# Fitting a nanobody around a phenylalanine on a FimD/PapC domain

A phenylalanine sits on a loop of our target, a FimD/PapC C-terminal domain-containing protein from Morganellaceae, and the starting nanobody gathers several side chains around it. Every structure and binding effect described here is computed, not measured.

Target sequence: MKKGYKLLITLKTPDNKEIPLGAKATMGGDTEYLVSNFNTLYFIADKEKGDIRVTWKQDGNMQQCIIRYDITGTLPTNGIYITKLNCQREI

Starting nanobody: QVQLVESGGGLVQAGGSLRLSCAASGIIFSIFAMGWYRQAPGKERELVAGIAFLFGLEYYADSVKGRFTISRDNAKNTVYLQMNSLKPEDTAVYYCAALVVLDRIRDYWGQGTQVTVSS

A model of the two together, with the target as the first chain:
Amino acid sequence: MKKGYKLLITLKTPDNKEIPLGAKATMGGDTEYLVSNFNTLYFIADKEKGDIRVTWKQDGNMQQCIIRYDITGTLPTNGIYITKLNCQREI
Amino acid sequence: QVQLVESGGGLVQAGGSLRLSCAASGIIFSIFAMGWYRQAPGKERELVAGIAFLFGLEYYADSVKGRFTISRDNAKNTVYLQMNSLKPEDTAVYYCAALVVLDRIRDYWGQGTQVTVSS
């Protein structure tokens, strides 16, 4: 199995709205992760940097935002990379 | 496995105070955050306050800033929500929640405690 980077990301949105619990996060592979309590995403990535797409339904419409992370040169805490990142609407 | 036991809800007059408690037991070293959500009838569940254990970072909803304070007692693995200057719009079921990370992330919830603020 390839080495993975365990990311624990606190998500911020530009409009301060909470991302719904259970919003789906992926980097385009088959594996999906769900946004948990407190706007927090646990994601195992195969790269030190990349884009994670978060999607959810609101009023029947698909919503999405993008997390751009980069842990290059940082040290994990107890094997987990912990950070806060904006989840930006795609333009 | 984590278990959450809530206490401290009840009926209080506007302007009064309540203190909610949530005691965690089980695999306590795996808890990364704890806090409180609330849900009033006919409304969506909303974040009230949370605390990230590793950073000591506190989160508050705008509607409760300056009135509510979240705190932690590490010796008892208990989180408190001090609610001051209560308003009728604070009436809701308050749920303790915990974020646990082991081999995967897991969300745990308490059963909820009713807070009713009379005018």

Numbering runs sequentially along each chain, without an antibody scheme. That phenylalanine is target Phe38, met by binder Ala33, Tyr37, Leu47, Ala97 and Leu99. Nearby, target strands present Leu8, Tyr42 and Ile82 to the binder's CDR loops. Each mutant is built on the running best and compared with it.

## The Phe38 loop and its polar neighbors

Q: Is the Y59R and D107T mutant worth synthesizing for tighter binding?

A: Likely yes, as predicted binding improves. In CDR2, Tyr59 only grazes target Thr10, whereas the long Arg59 hydrogen bonds to the backbone of target Leu11 and rests against Asn39. In CDR3, Thr107 keeps a hydrogen bond to target Asn37 but gives up Asp107's contacts with Ser36 and the Asn37 backbone. Binder Trp109 also leaves Asn37. Arginine's new bond may drive the gain, though neither mutation is tested alone. This becomes the running best.

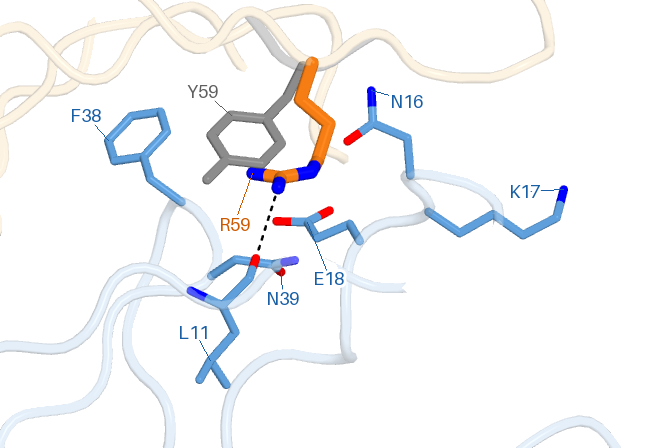
Y59R near target Leu11 and Asn39, with the old binder laid onto the new pose, the old side chain gray, the new one orange and target residues blue. Dashes in these pictures mark polar contacts in a single prediction; the text follows the consensus of the predictions, so the two can differ.

Q: Should A33Q with L99I be avoided?

A: Yes, predicted binding drops sharply. Ala33 in CDR1 and Leu99 in CDR3 both lie against target Phe38, and Leu99 also touches Thr40. The mutant has no reliable docked arrangement, so its contacts are unknown. A longer glutamine or an isoleucine branching near the backbone could crowd the ring.

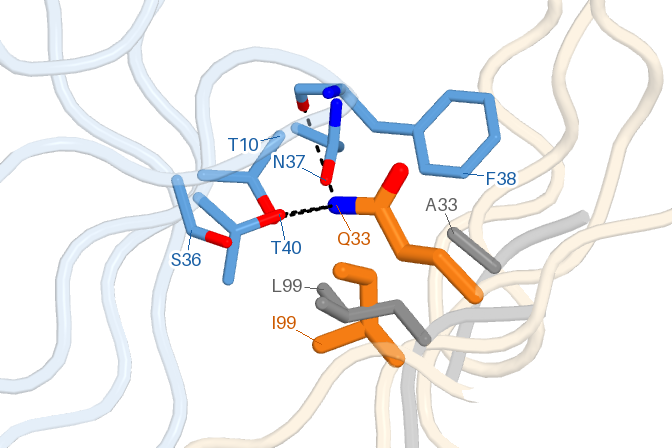
L99I and A33Q beside target Phe38 and Thr40.

## The Ile82 strand and the edges of the site

Q: How would F55L with T107I change engagement with the target?

A: It weakens greatly in the model. Phe55 in CDR2 spans target Thr10, Ile82, Thr83 and Lys84, while Thr107 bonds to target Asn37. No dependable pose emerges, but leucine offers less surface than the ring, and isoleucine lacks threonine's hydroxyl.

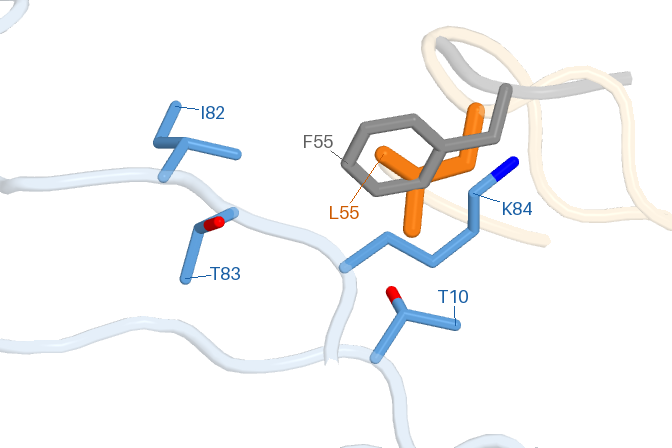
F55L near target Thr10, Ile82, Thr83 and Lys84, with the mutant laid onto the earlier pose.

Q: Does F32W with G35A raise, lower or preserve binding?

A: It lowers predicted binding substantially. In CDR1, Phe32 nestles against target Leu8, Thr40 and Ile82, and Gly35 just brushes Phe38. Both mutations add bulk where room may be scarce, although the mutant's placement is too uncertain to show a clash.

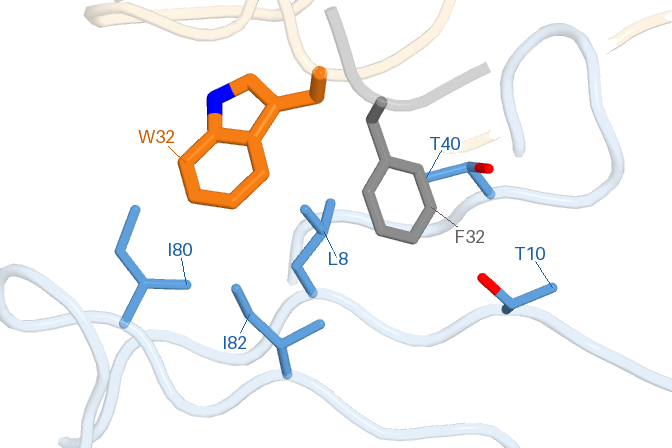
F32W beside target Leu8, Thr40 and Ile82.

Q: With L54I and L102Y, does the binder become less sticky?

A: No, it is predicted to be about equally sticky. Ile54 in CDR2 touches target Ile82 just as Leu54 does, and CDR3 position 102 makes no lasting contact with either side chain. The running best stays.

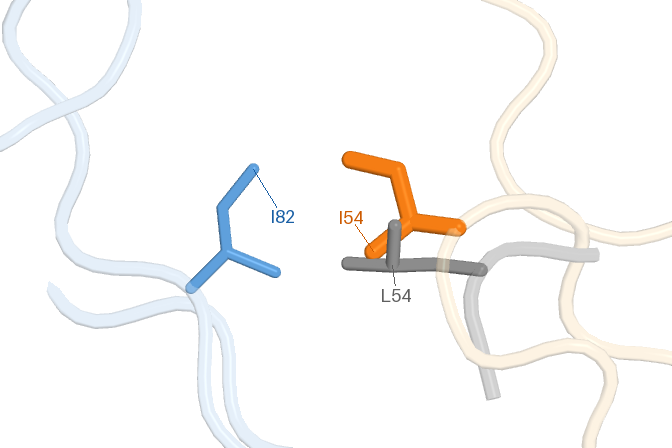
L54I beside target Ile82.

Q: Is F32N with T107L worth making?

A: No, it is expected to bind far worse, and it cannot be placed with confidence. Small, polar asparagine seems a poor substitute for Phe32 against target Leu8 and Ile82. Leucine at 107 also cannot offer a side-chain hydrogen bond to target Asn37.

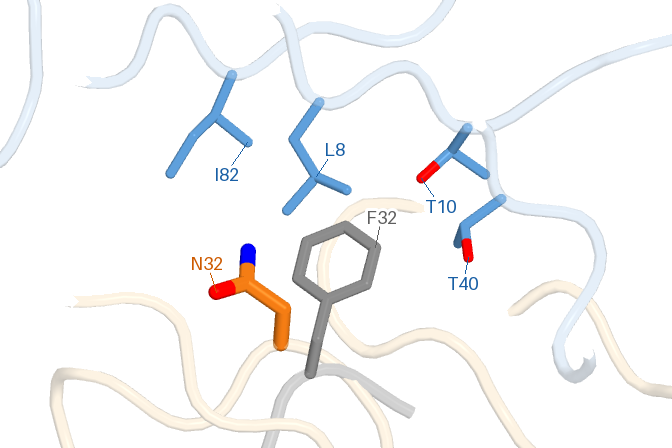
F32N near target Leu8, Thr40 and Ile82.

Q: Should we steer clear of L99I with T107I?

A: Yes, computed binding falls steeply, with no trustworthy pose. This pair reshapes the binder's contact with target Phe38 and Thr40 and removes the hydroxyl near Asn37. Each mutation has already appeared in a poor mutant, but never alone, so the blame remains shared.

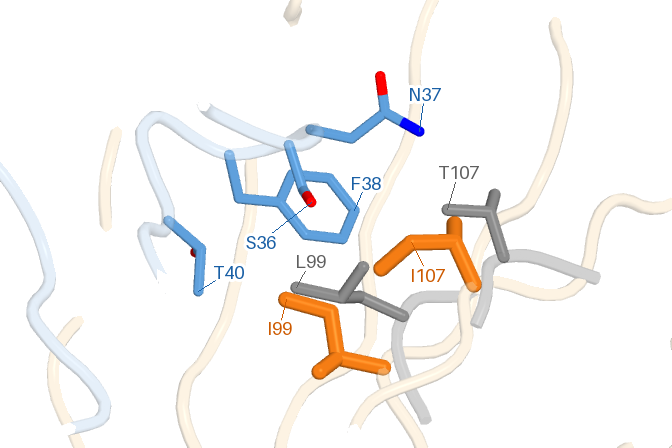
L99I and T107I around target Ser36, Asn37, Phe38 and Thr40.

## The strand surface from Ile82 to Tyr42

Q: What would F55E with I105Y do to engagement?

A: The model weakens it severely and settles on no pose. Glutamate replaces the binder's ring on target Ile82 with a charge, which nearby Lys84 may not compensate for. In CDR3, Ile105 fits against target Ser36, Thr40 and Tyr42, where tyrosine may be too large.

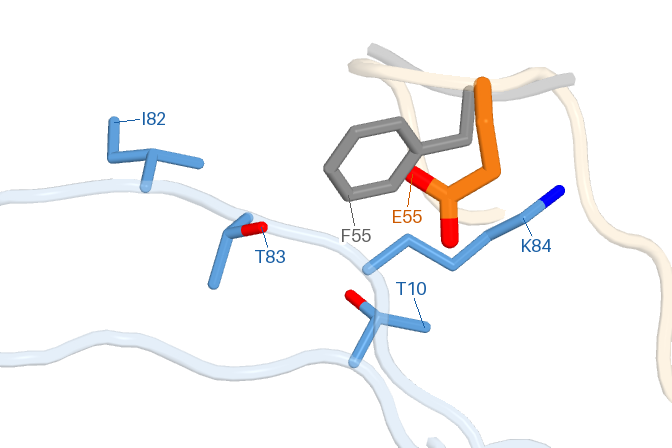
F55E near target Thr10, Ile82, Thr83 and Lys84.

Q: Does F55V with I105Y raise, lower or preserve binding?

A: It lowers predicted binding, though less severely than the previous mutant. The two differ only at binder position 55, suggesting that a small hydrophobic group suits the surface around target Ile82 better than a charge. Neither docks reliably, so that inference is tentative.

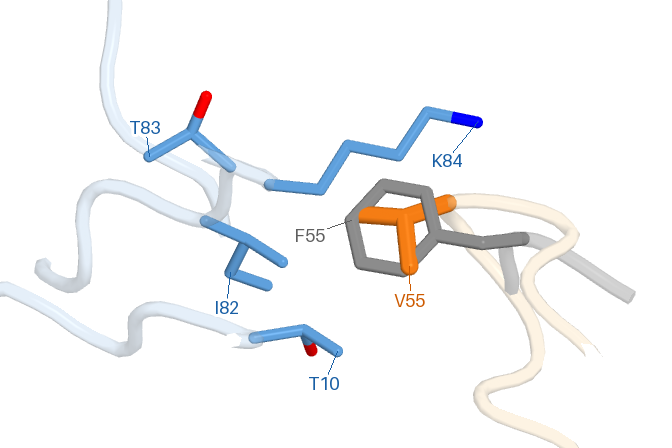
F55V near target Thr10, Ile82, Thr83 and Lys84.

Q: Do L99P and I105V make the binder less sticky?

A: Yes, by prediction, and its pose becomes uncertain. Proline restricts the CDR3 backbone and lacks leucine's reach toward target Phe38 and Thr40. Valine shortens the side chain facing target Ser36, Thr40 and Tyr42. Either could loosen the fit.

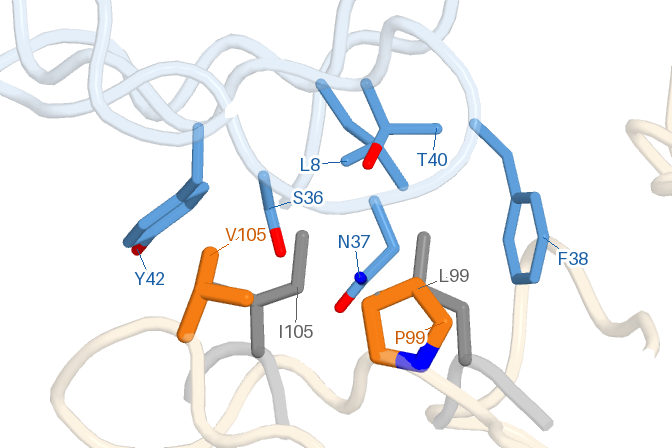
L99P and I105V near target Phe38, Thr40 and Tyr42.

Q: Is A33D with V101N worth synthesizing?

A: No, it is predicted to bind much worse. Binder Ala33 touches target Phe38, and Val101 in CDR3 touches target Leu8. No credible pose remains to inspect, but burying charged or polar groups against these hydrophobic residues would probably cost water contacts without replacing them.

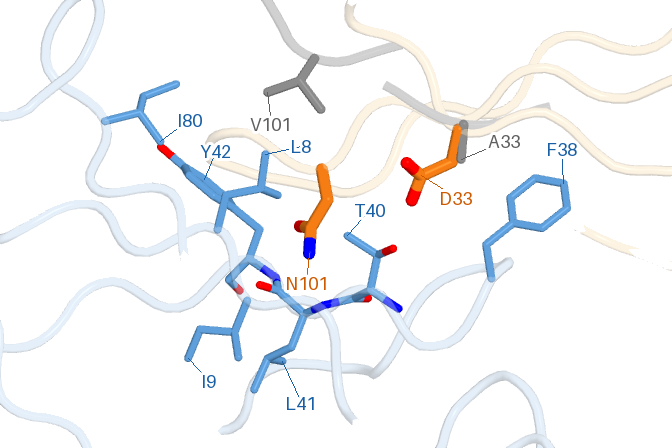
V101N and A33D near target Leu8 and Phe38, with the mutant laid onto the earlier pose.

Q: Should L54W with F55W be avoided?

A: No, it boosts predicted binding. Trp54 keeps leucine's contact with target Ile82 and extends to Thr77. Trp55 retains phenylalanine's packing on target Thr10, Ile82, Thr83 and Lys84 and adds a hydrogen bond to Thr10. Tryptophan's broad ring and NH donor seem to suit this partly polar surface. Both mutations enter the running best.

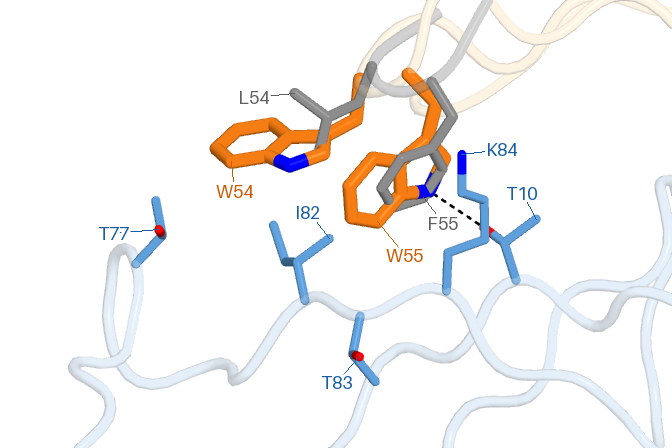
F55W and L54W against target Thr10, Thr77, Ile82, Thr83 and Lys84.

Q: How would V101F with I105L change engagement?

A: It strengthens engagement in the model. Where Val101 reaches only target Leu8, Phe101 also meets Tyr42 and Ile80. Leu105 keeps isoleucine's contacts with target Ser36, Thr40 and Tyr42 and adds Leu8 and Leu41. Together they appear to cover this hydrophobic patch more fully, and the pair joins the running best.

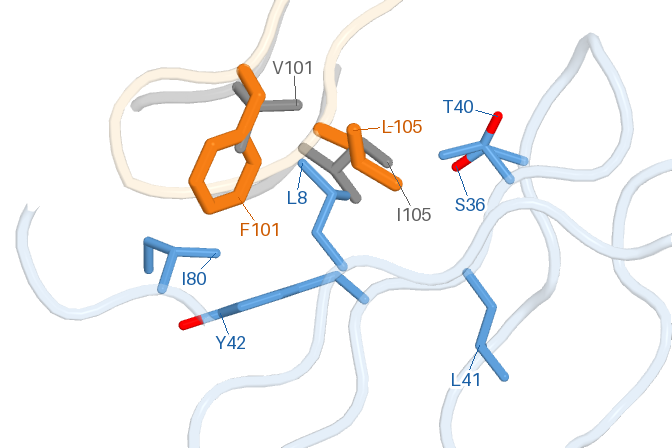
I105L and V101F against target Leu8, Ser36, Thr40, Leu41, Tyr42 and Ile80.

## Around the binder's CDR loops

Q: Does G56D with L102F raise, lower or preserve binding?

A: It roughly preserves predicted binding. Neither position 56 in CDR2 nor 102 in CDR3 holds a steady target contact before or after, so the added charge and ring apparently find no partner. Neither is carried forward.

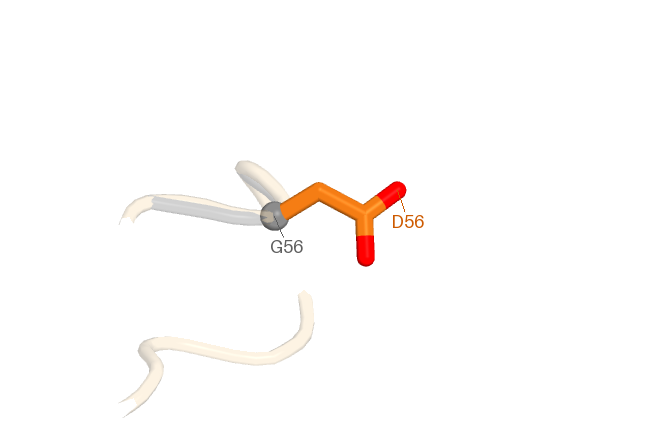
G56D, with no target residue close enough to draw.

Q: With F29G and R106K, does the binder become less sticky?

A: No, computed stickiness is about the same. Position 29 in CDR1 and position 106 in CDR3 lack stable target contacts in both versions, which may explain why even removing a whole ring matters little. The running best is unchanged.

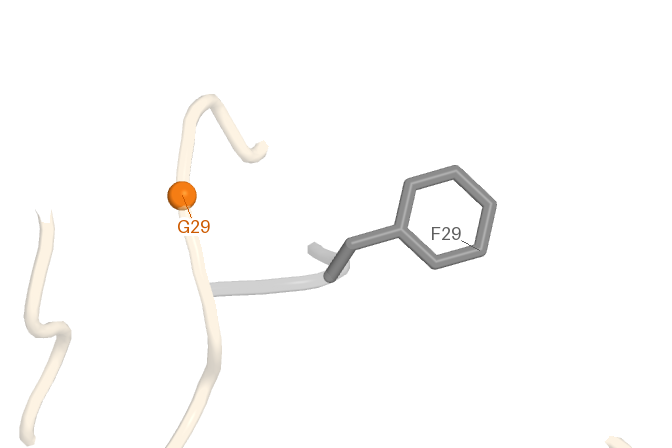
F29G, with the old binder laid onto the new pose and no target residue close enough to draw.

Q: Is R59N with T107H worth making for tighter binding?

A: No, it is expected to bind worse. The shorter Asn59 loses arginine's bond to the target Leu11 backbone and only skims Asn16, Glu18 and Asn39. His107 still touches target Asn37 but moves its hydrogen bond to Ser36. Binder Leu99 gains contact with Ser36 and Asn37, and Trp109 with Asn37, while Leu105 loses Ser36 and Leu41. The new contacts seem not to repay those lost.

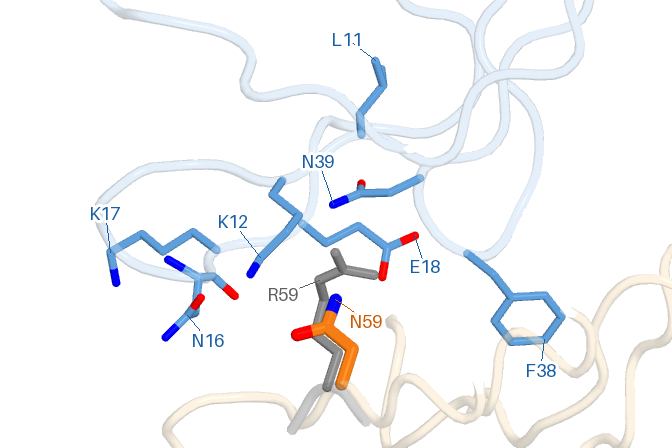
R59N near target Leu11, Asn16, Glu18 and Asn39.

Q: Should W54L with W55I be avoided?

A: Yes, predicted binding drops. Leu54 loses target Thr77 and only grazes Ile82. Ile55 still touches target Thr10 and Lys84 but gives up Ile82, Thr83 and the hydrogen bond. This supports the idea that broad rings cover this surface better, so the tryptophans stay.

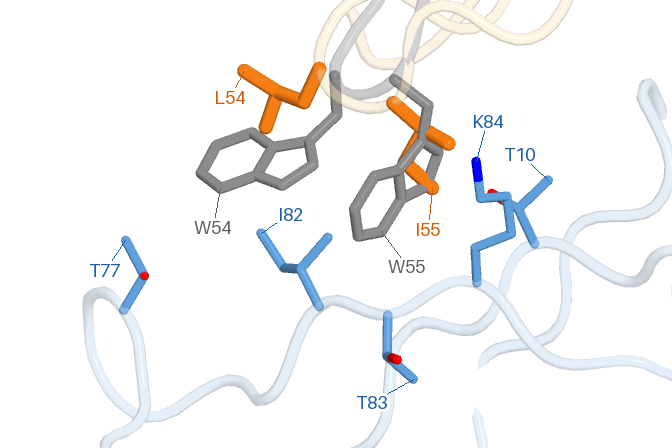
W55I and W54L near target Thr10, Thr77, Ile82, Thr83 and Lys84.

## What this target wants

The best design carries L54W, F55W, Y59R, V101F, I105L and D107T. It is predicted to bind far better than the start, with a confidently modelled interface.

Final nanobody: QVQLVESGGGLVQAGGSLRLSCAASGIIFSIFAMGWYRQAPGKERELVAGIAFWWGLERYADSVKGRFTISRDNAKNTVYLQMNSLKPEDTAVYYCAALVFLDRLRTYWGQGTQVTVSS

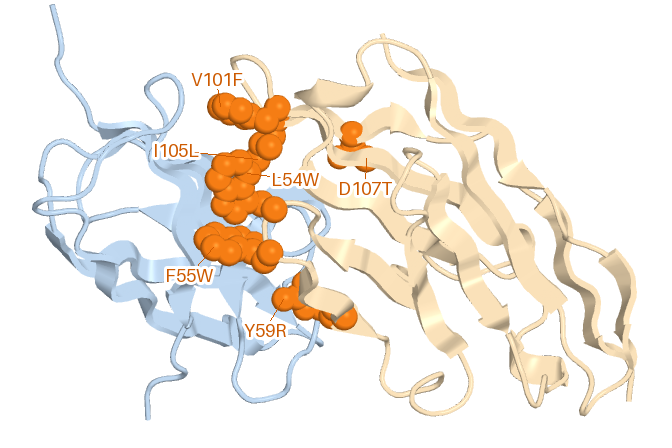
The final complex, with the target pale blue, the binder pale orange and side chains that differ from the start as orange spheres.

The predictions favor a snug hydrophobic seat for target Phe38, built from binder Ala33, Leu47, Ala97 and Leu99, with framework Tyr37 hydrogen bonding to target Glu18, Asn37 and the Phe38 backbone. Along the strands they favor broad coverage: binder Phe32 between target Leu8 and Ile82, tryptophans at 54 and 55 over Ile82, and Phe101 with Leu105 across Leu8 and Tyr42. At the polar edges, they favor a long donor, Arg59, for the target Leu11 backbone and a compact one, Thr107, for Asn37.

They disfavor added bulk or charge beside target Phe38, polar residues at binder positions 32 and 101, tryptophan at 32, smaller side chains at 55, tyrosine at 105, and purely hydrophobic residues at 107. Because mutations come in pairs, each warning is provisional. Binder positions 29, 56, 102 and 106 show little predicted effect, so the model points design effort toward the side chains that already face the target.